User: A phenylalanine on a target helix meets both main contact helices of this 83-residue minibinder. The target is the water stress and hypersensitive response domain-containing protein from Vulcanisaeta, or possibly one domain of it.

Target: MSGLAFKAVGIRYDYLHAERLQLIPQQTPITFNVNLVIGPNALVRGDVVEIPFSLAASSNPSLVNISIRGALVIQGDAKQIEDIAKSINSGKPPQFVQVMIGQYVFFEVNLLLKELGIPPAMPITPQPQQRQGEGIMYA

Starting binder: EEIFDIEEIVEKFLDLMEAYRGDDEDAEVIFEFFMNFLERLAESNDHDALAELLAVLDEADYDEYFDDYIEEMKEFLREELEN

Predicted complex (target, then binder):
């Protein structure tokens, strides 16, 4: 039984902040330390769950700061929604939730970087296996 | 309260690609990340989500600048749905 048959999935941003801390020297390699926290208090309203998240990203060298808060909103079967909420509230966000939040937030981060004239963020750590899983739990 | 769907994630991807129009190397980075997202969905074996994505891409009225990107995504989705 696949658990991805949802009626709707989307994101809502509550706070977007991006600032350039100083002039960005020409040809300076920039990497980011990213801290994404999912939950811990999912809100269930009937067949909808709202899953709060927050992201903080700081560049190395210290040239850019980004902060994002919001919620992933999922509509689906009431029992699936309750199971998702229980997993979030126990500190074990399902992989689908991590992937969707990560992808939406990654889009938003790069839009903000573009407005600041900064090249798109490239992954620093192993992307192919554990993109958001264990990192989210430890953030 | 509005709930967004898979159409929204495609729209946000295209918005980001449009922001990088003319910056081909950077646009390729963005595209690669979106292809990784498609690969993750395929690993879940959620054929309904993959089929919905393919339908959205087939029905989208988009700028021809996106044609090669869109076709590559469609090819990936078609191959995965055949399995």

Advisor: That is target F107, which meets binder I9, F13, L16 and F34. All structures and binding changes here are computed predictions, unconfirmed by measurement. Each candidate is compared with the template, the best design so far.

User: Any binding penalty from E8→S?

Advisor: None is predicted, and no bonus either, so the template stays. In the binder's first helix, glutamate only grazes target Y104, while serine hydrogen-bonds to it. Binder I30 loses target F106, which may offset that gain.

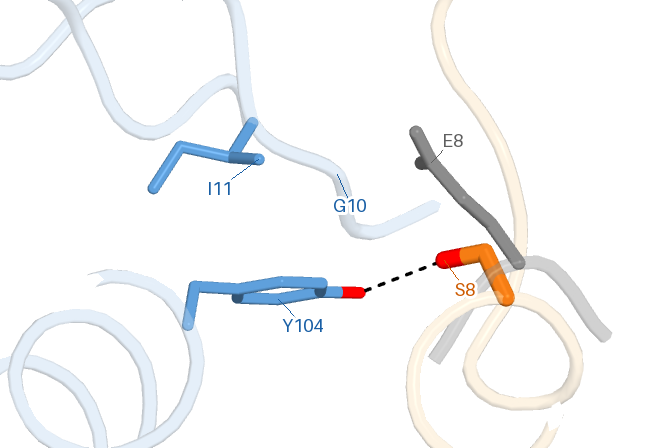
E8→S near target G10, I11 and Y104, with the old side chain gray, the new one orange and target residues blue. Only one of the repeated predictions is pictured each time, with dashes for its possible hydrogen bonds; the text counts only contacts that most of the models share.

User: True or false: S44→Y with E82→G would cost the binder some binding.

Advisor: False; predicted binding improves, and this becomes the template. Serine 44, in the second helix, hardly reaches the target. Tyrosine lies against target F96 and M100, and its backbone hydrogen-bonds with that of target F6. Loop position 82 makes no lasting contact either way, so added hydrophobic burial at 44 is the likelier cause, though the edits come together and the pose shifts.

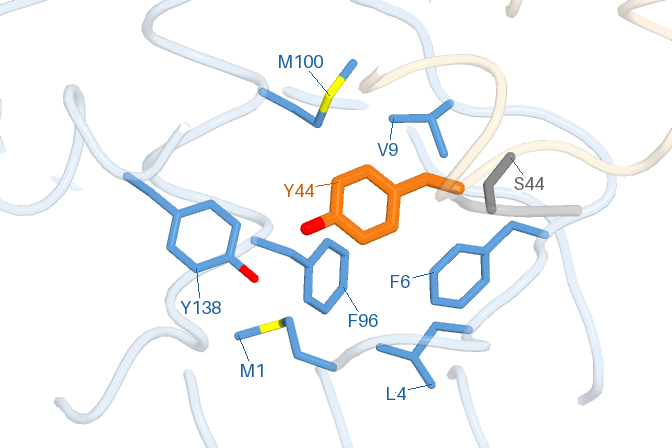
S44→Y near target F6, F96 and M100, with the old binder laid onto the new pose.

User: With Y20→K and I30→M, does the binder hold on as well?

Advisor: No, its predicted hold is far weaker, and the template stays. Binder Y20, in the first helix, hydrogen-bonds to the backbone of target I118, and both it and I30, in the second, rest against target P120. The candidate has no reliable pose, so neither edit can be singled out.

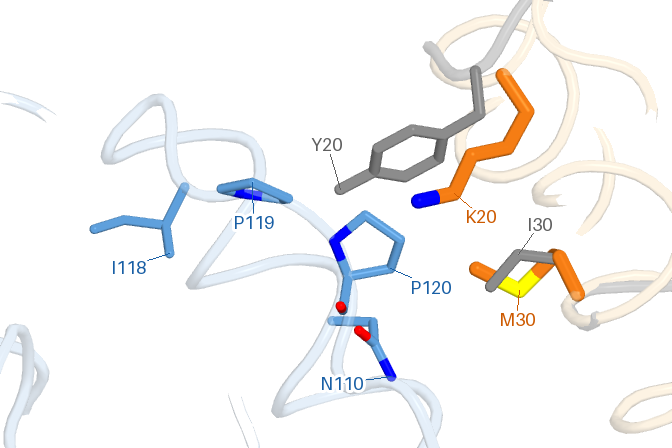
Y20→K and I30→M near target N110, I118 and P120, with the variant laid onto the earlier pose.

User: Is there a penalty for F33→H with L41→K?

Advisor: Predicted binding is about level, so neither is kept. Both sit in the second helix. Histidine retains phenylalanine's contact with target F106 and adds hydrogen bonding to target Q103. Leucine only skims the target, whereas lysine bonds to target Y104 and the V9 backbone. The cost of taking polar groups out of water may cancel these gains.

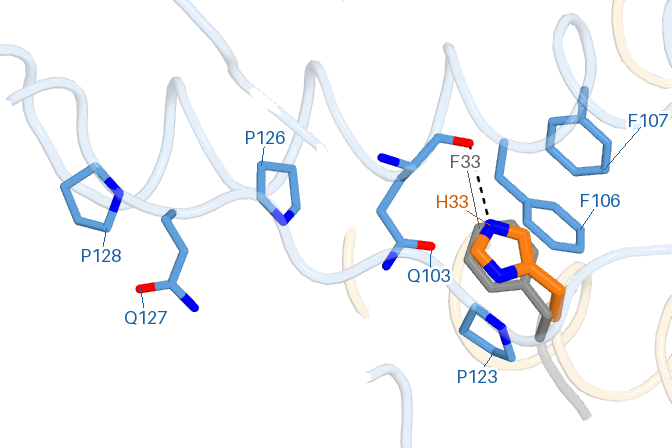
F33→H beside target Q103, F106 and F107.

User: True or false: F37→M would cost some binding.

Advisor: True, binding is predicted to fall, and F37 stays. Its ring, in the second helix, nestles among target Q103, Y104 and F107. The methionine candidate cannot be placed with confidence, but a flexible chain plausibly fills this aromatic patch less well.

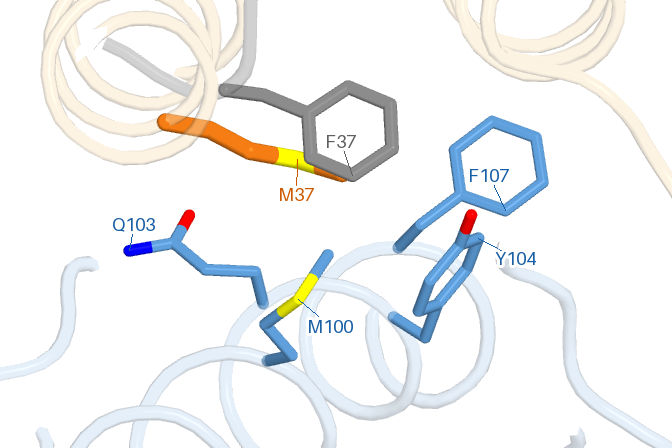
F37→M among target M100, Q103, Y104 and F107.

User: Does the F34→M, L41→Y candidate hold on as well?

Advisor: Yes, and far better in the prediction, making it the template. The local contacts don't explain why: M34 gives up phenylalanine's contact with target F107, and Y41, like leucine, only brushes target V9, M100 and Y104. Elsewhere, binder K12 gains target F107 and binder Y20 bonds to the target N110 backbone. Neither edit can take sole credit.

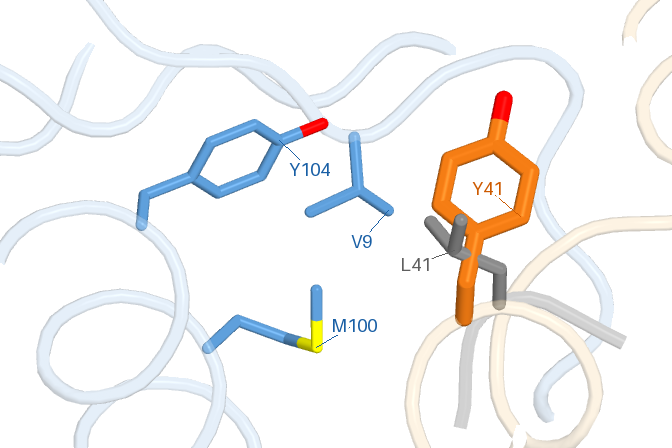
L41→Y near target V9, M100 and Y104.

User: Any penalty from D23→E with N45→Y?

Advisor: Yes, a large predicted one, so both are dropped. These are binder loop positions. Glutamate gains a salt bridge with target K114 that aspartate lacks. Asparagine touches target V9 and hydrogen-bonds to its backbone, while tyrosine leaves that strand and just grazes target L4 and M100. Losing V9 may outweigh the bridge.

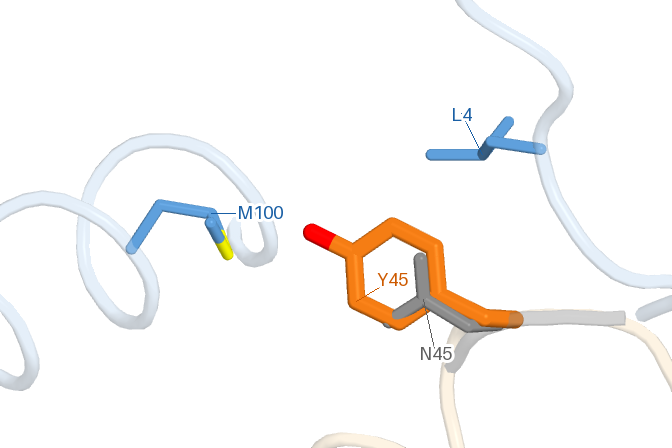
N45→Y near target L4 and M100, with the old binder laid onto the new pose.

User: True or false: N45→K alone would cost binding.

Advisor: True, the predicted loss is large, and the template stands. Lysine bonds to the backbone of target K7 but gives up V9, and binder F4 shifts along the strand. As with tyrosine, the side chain may be too big to sit against V9.

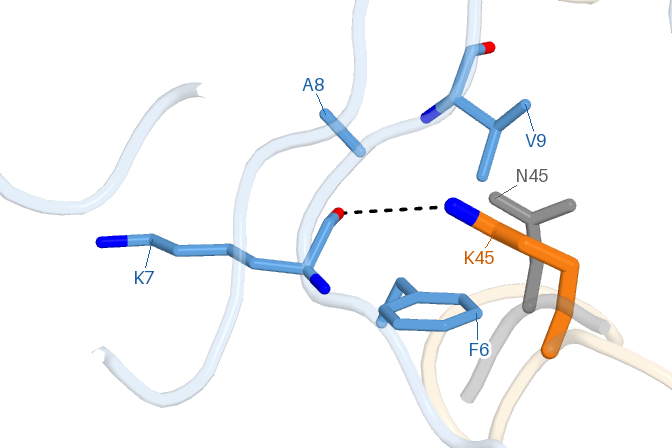
N45→K beside target F6, K7, A8 and V9.

User: Does the binder hold on as well with K12→H and A19→G?

Advisor: No, less well by the prediction, so neither carries forward. In the first helix, K12 lies along target F107 and forms a salt bridge with target E108; the shorter, mostly neutral histidine meets target L111 instead. Glycine loses A19's backbone hydrogen bond to target K114 and may loosen the helix. Either could contribute.

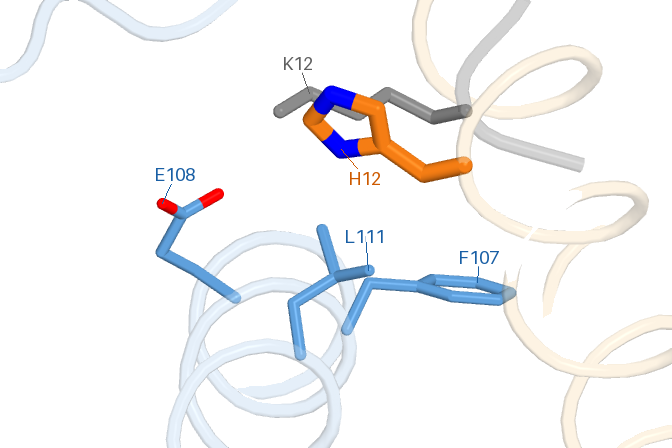
K12→H near target F107, E108 and L111.

User: Is there a penalty for A19→V with Y44→F?

Advisor: Yes, one is predicted, and the template stays. Valine touches target K114 without alanine's backbone bond. Phenylalanine keeps target F96, M100 and the F6 backbone bond, but loses tyrosine's contact with target L4. The missing hydroxyl could matter, as could valine's poorer fit in helices.

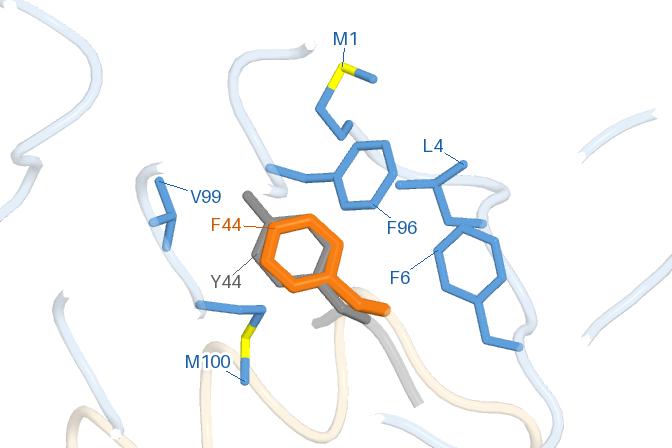
Y44→F among target L4, F6, F96 and M100.

User: True or false: N45→V would cost binding.

Advisor: False; it gains predicted binding and becomes the template. Valine loses the hydrogen bond to target V9 but stays against that residue, unlike tyrosine or lysine. Binder I9 also regains target F107. Compact fit therefore seems to matter more at 45 than the hydrogen bond.

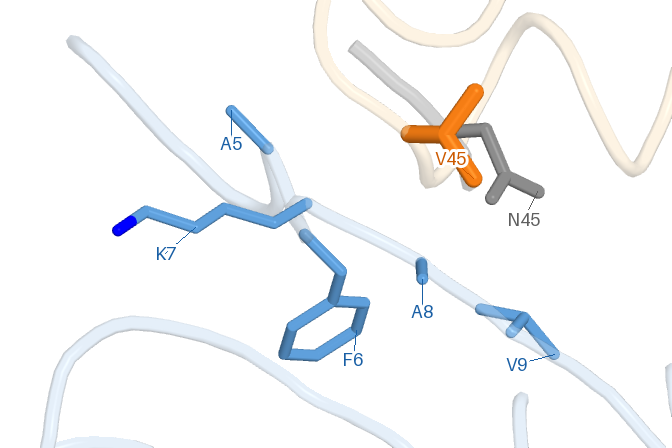
N45→V beside target K7, A8 and V9.

User: Does the I30→L candidate hold on as well?

Advisor: No, its modelled hold is weaker, so I30 stays. Isoleucine touches target N110 and P120, while leucine trades them for target F106. The two are equal in size, which suggests that shape matters here.

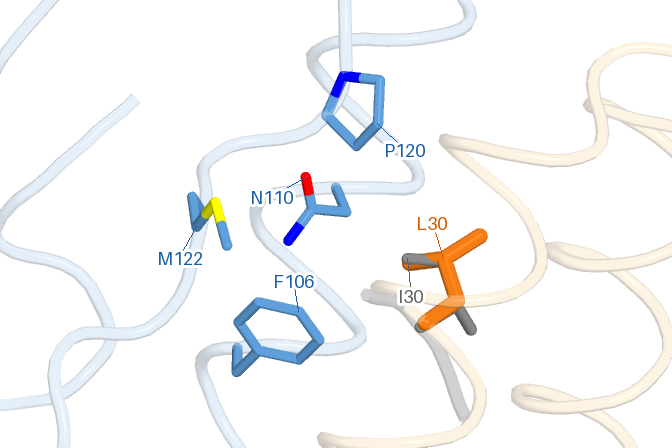
I30→L among target F106, N110, P120 and M122.

User: Any penalty from M34→W with D46→F?

Advisor: Yes, a large one is predicted, and neither is kept. M34 touches target F107 in this template, as does tryptophan. In the binder loop, F46 keeps aspartate's contact with target A5 and backbone bond to F6, and spreads onto F6 and K7. But binder I9, L16 and Y44 lose target F107, N110 and L4 respectively, so the added bulk may unseat the helices.

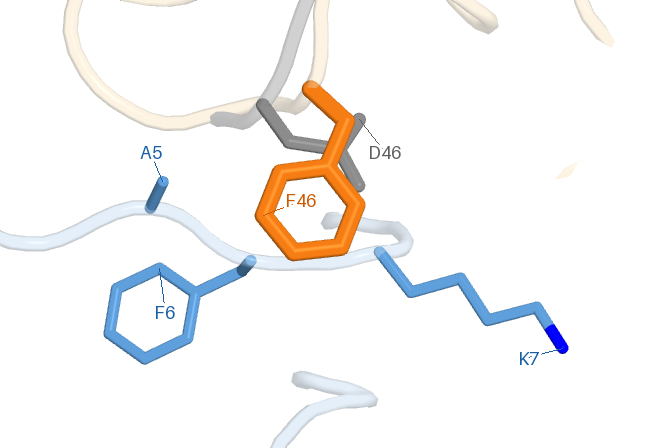
D46→F beside target A5, F6 and K7.

User: True or false: E2→A with R40→F would cost binding.

Advisor: True, predicted binding drops, and the template stands. Position 2, in the binder's opening loop, has no stable contact either way. In the second helix, arginine lies against target V99 and Q103. Phenylalanine adds target M100, but binder V45 loses target V9 and binder F37 loses its backbone bond to Q103.

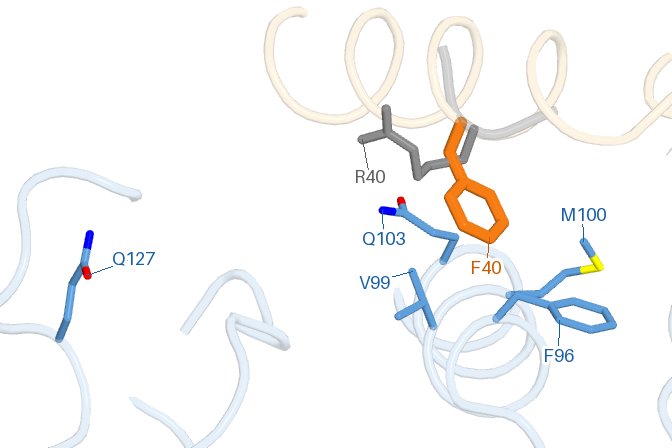
R40→F near target V99, M100 and Q103.

User: With R40→F alone, does the binder hold on as well?

Advisor: No, it is again predicted to hold less well, so R40 stays and E2→A isn't needed to explain the loss. The ring again adds target M100 while binder V45 leaves target V9. Perhaps arginine's flexibility lets the helix and following loop settle together.

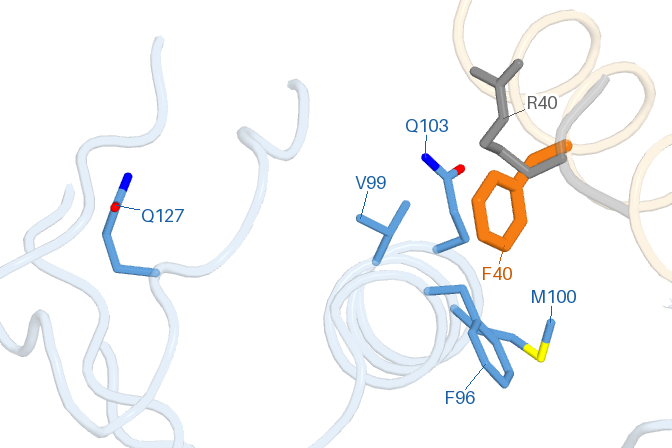
R40→F alone, near target F96, V99, M100 and Q103.

User: Is there a penalty for F33→R?

Advisor: Neither a penalty nor a bonus is predicted, so the template stays. Arginine lies against target F106 as phenylalanine does, presumably through its hydrocarbon stem. Together with the histidine candidate, this suggests that 33 tolerates polar side chains.

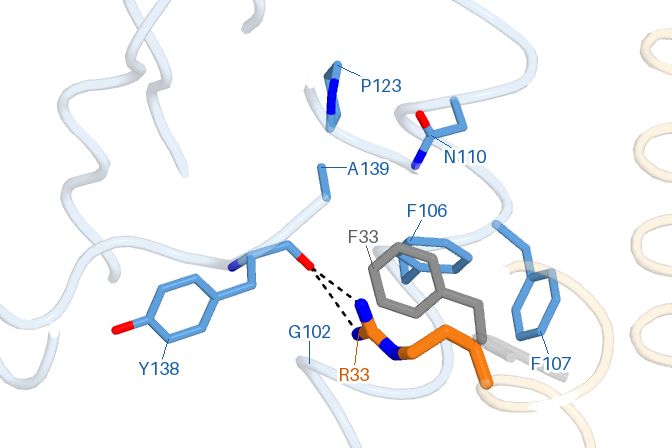
F33→R near target F106, F107 and N110.

User: Which design is best overall?

Advisor: The one carrying F34→M, L41→Y, S44→Y, N45→V and E82→G. It is predicted to bind far better than the start, with a confidently modelled interface.

Final binder: EEIFDIEEIVEKFLDLMEAYRGDDEDAEVIFEFMMNFLERYAEYVDHDALAELLAVLDEADYDEYFDDYIEEMKEFLREELGN

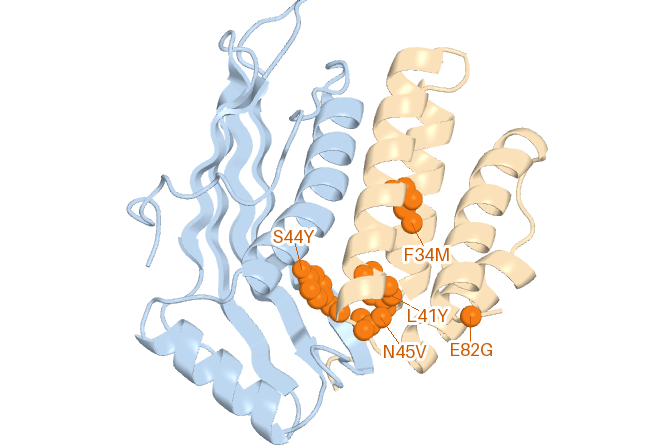
The final complex, with the target pale blue, the binder pale orange and side chains that differ from the start as orange spheres.

User: What does this target want from a binder?

Advisor: The predictions favor hydrophobic cover around target F107, from binder I9, F13, L16, M34 and an aromatic ring at 37. At one end of the site, they favor tyrosine at 44 against target L4, F96 and M100, compact valine at 45 against target V9, and backbone bonds from 44 and 46 to target F6. At the other, they favor keeping binder Y20 and I30 against target P120.

Binder K12 appears to suit target E108, and R40 suits target V99 and Q103. M34 and Y41 are favored as a pair, for unclear reasons, while 8 and 33 look tolerant.

The predictions argue against large side chains at 45, methionine at 37, leucine at 30, phenylalanine at 40, and added bulk at 34 and 46 together. An extra hydrogen bond or hydrophobic contact seems worth little if it unseats those already in place.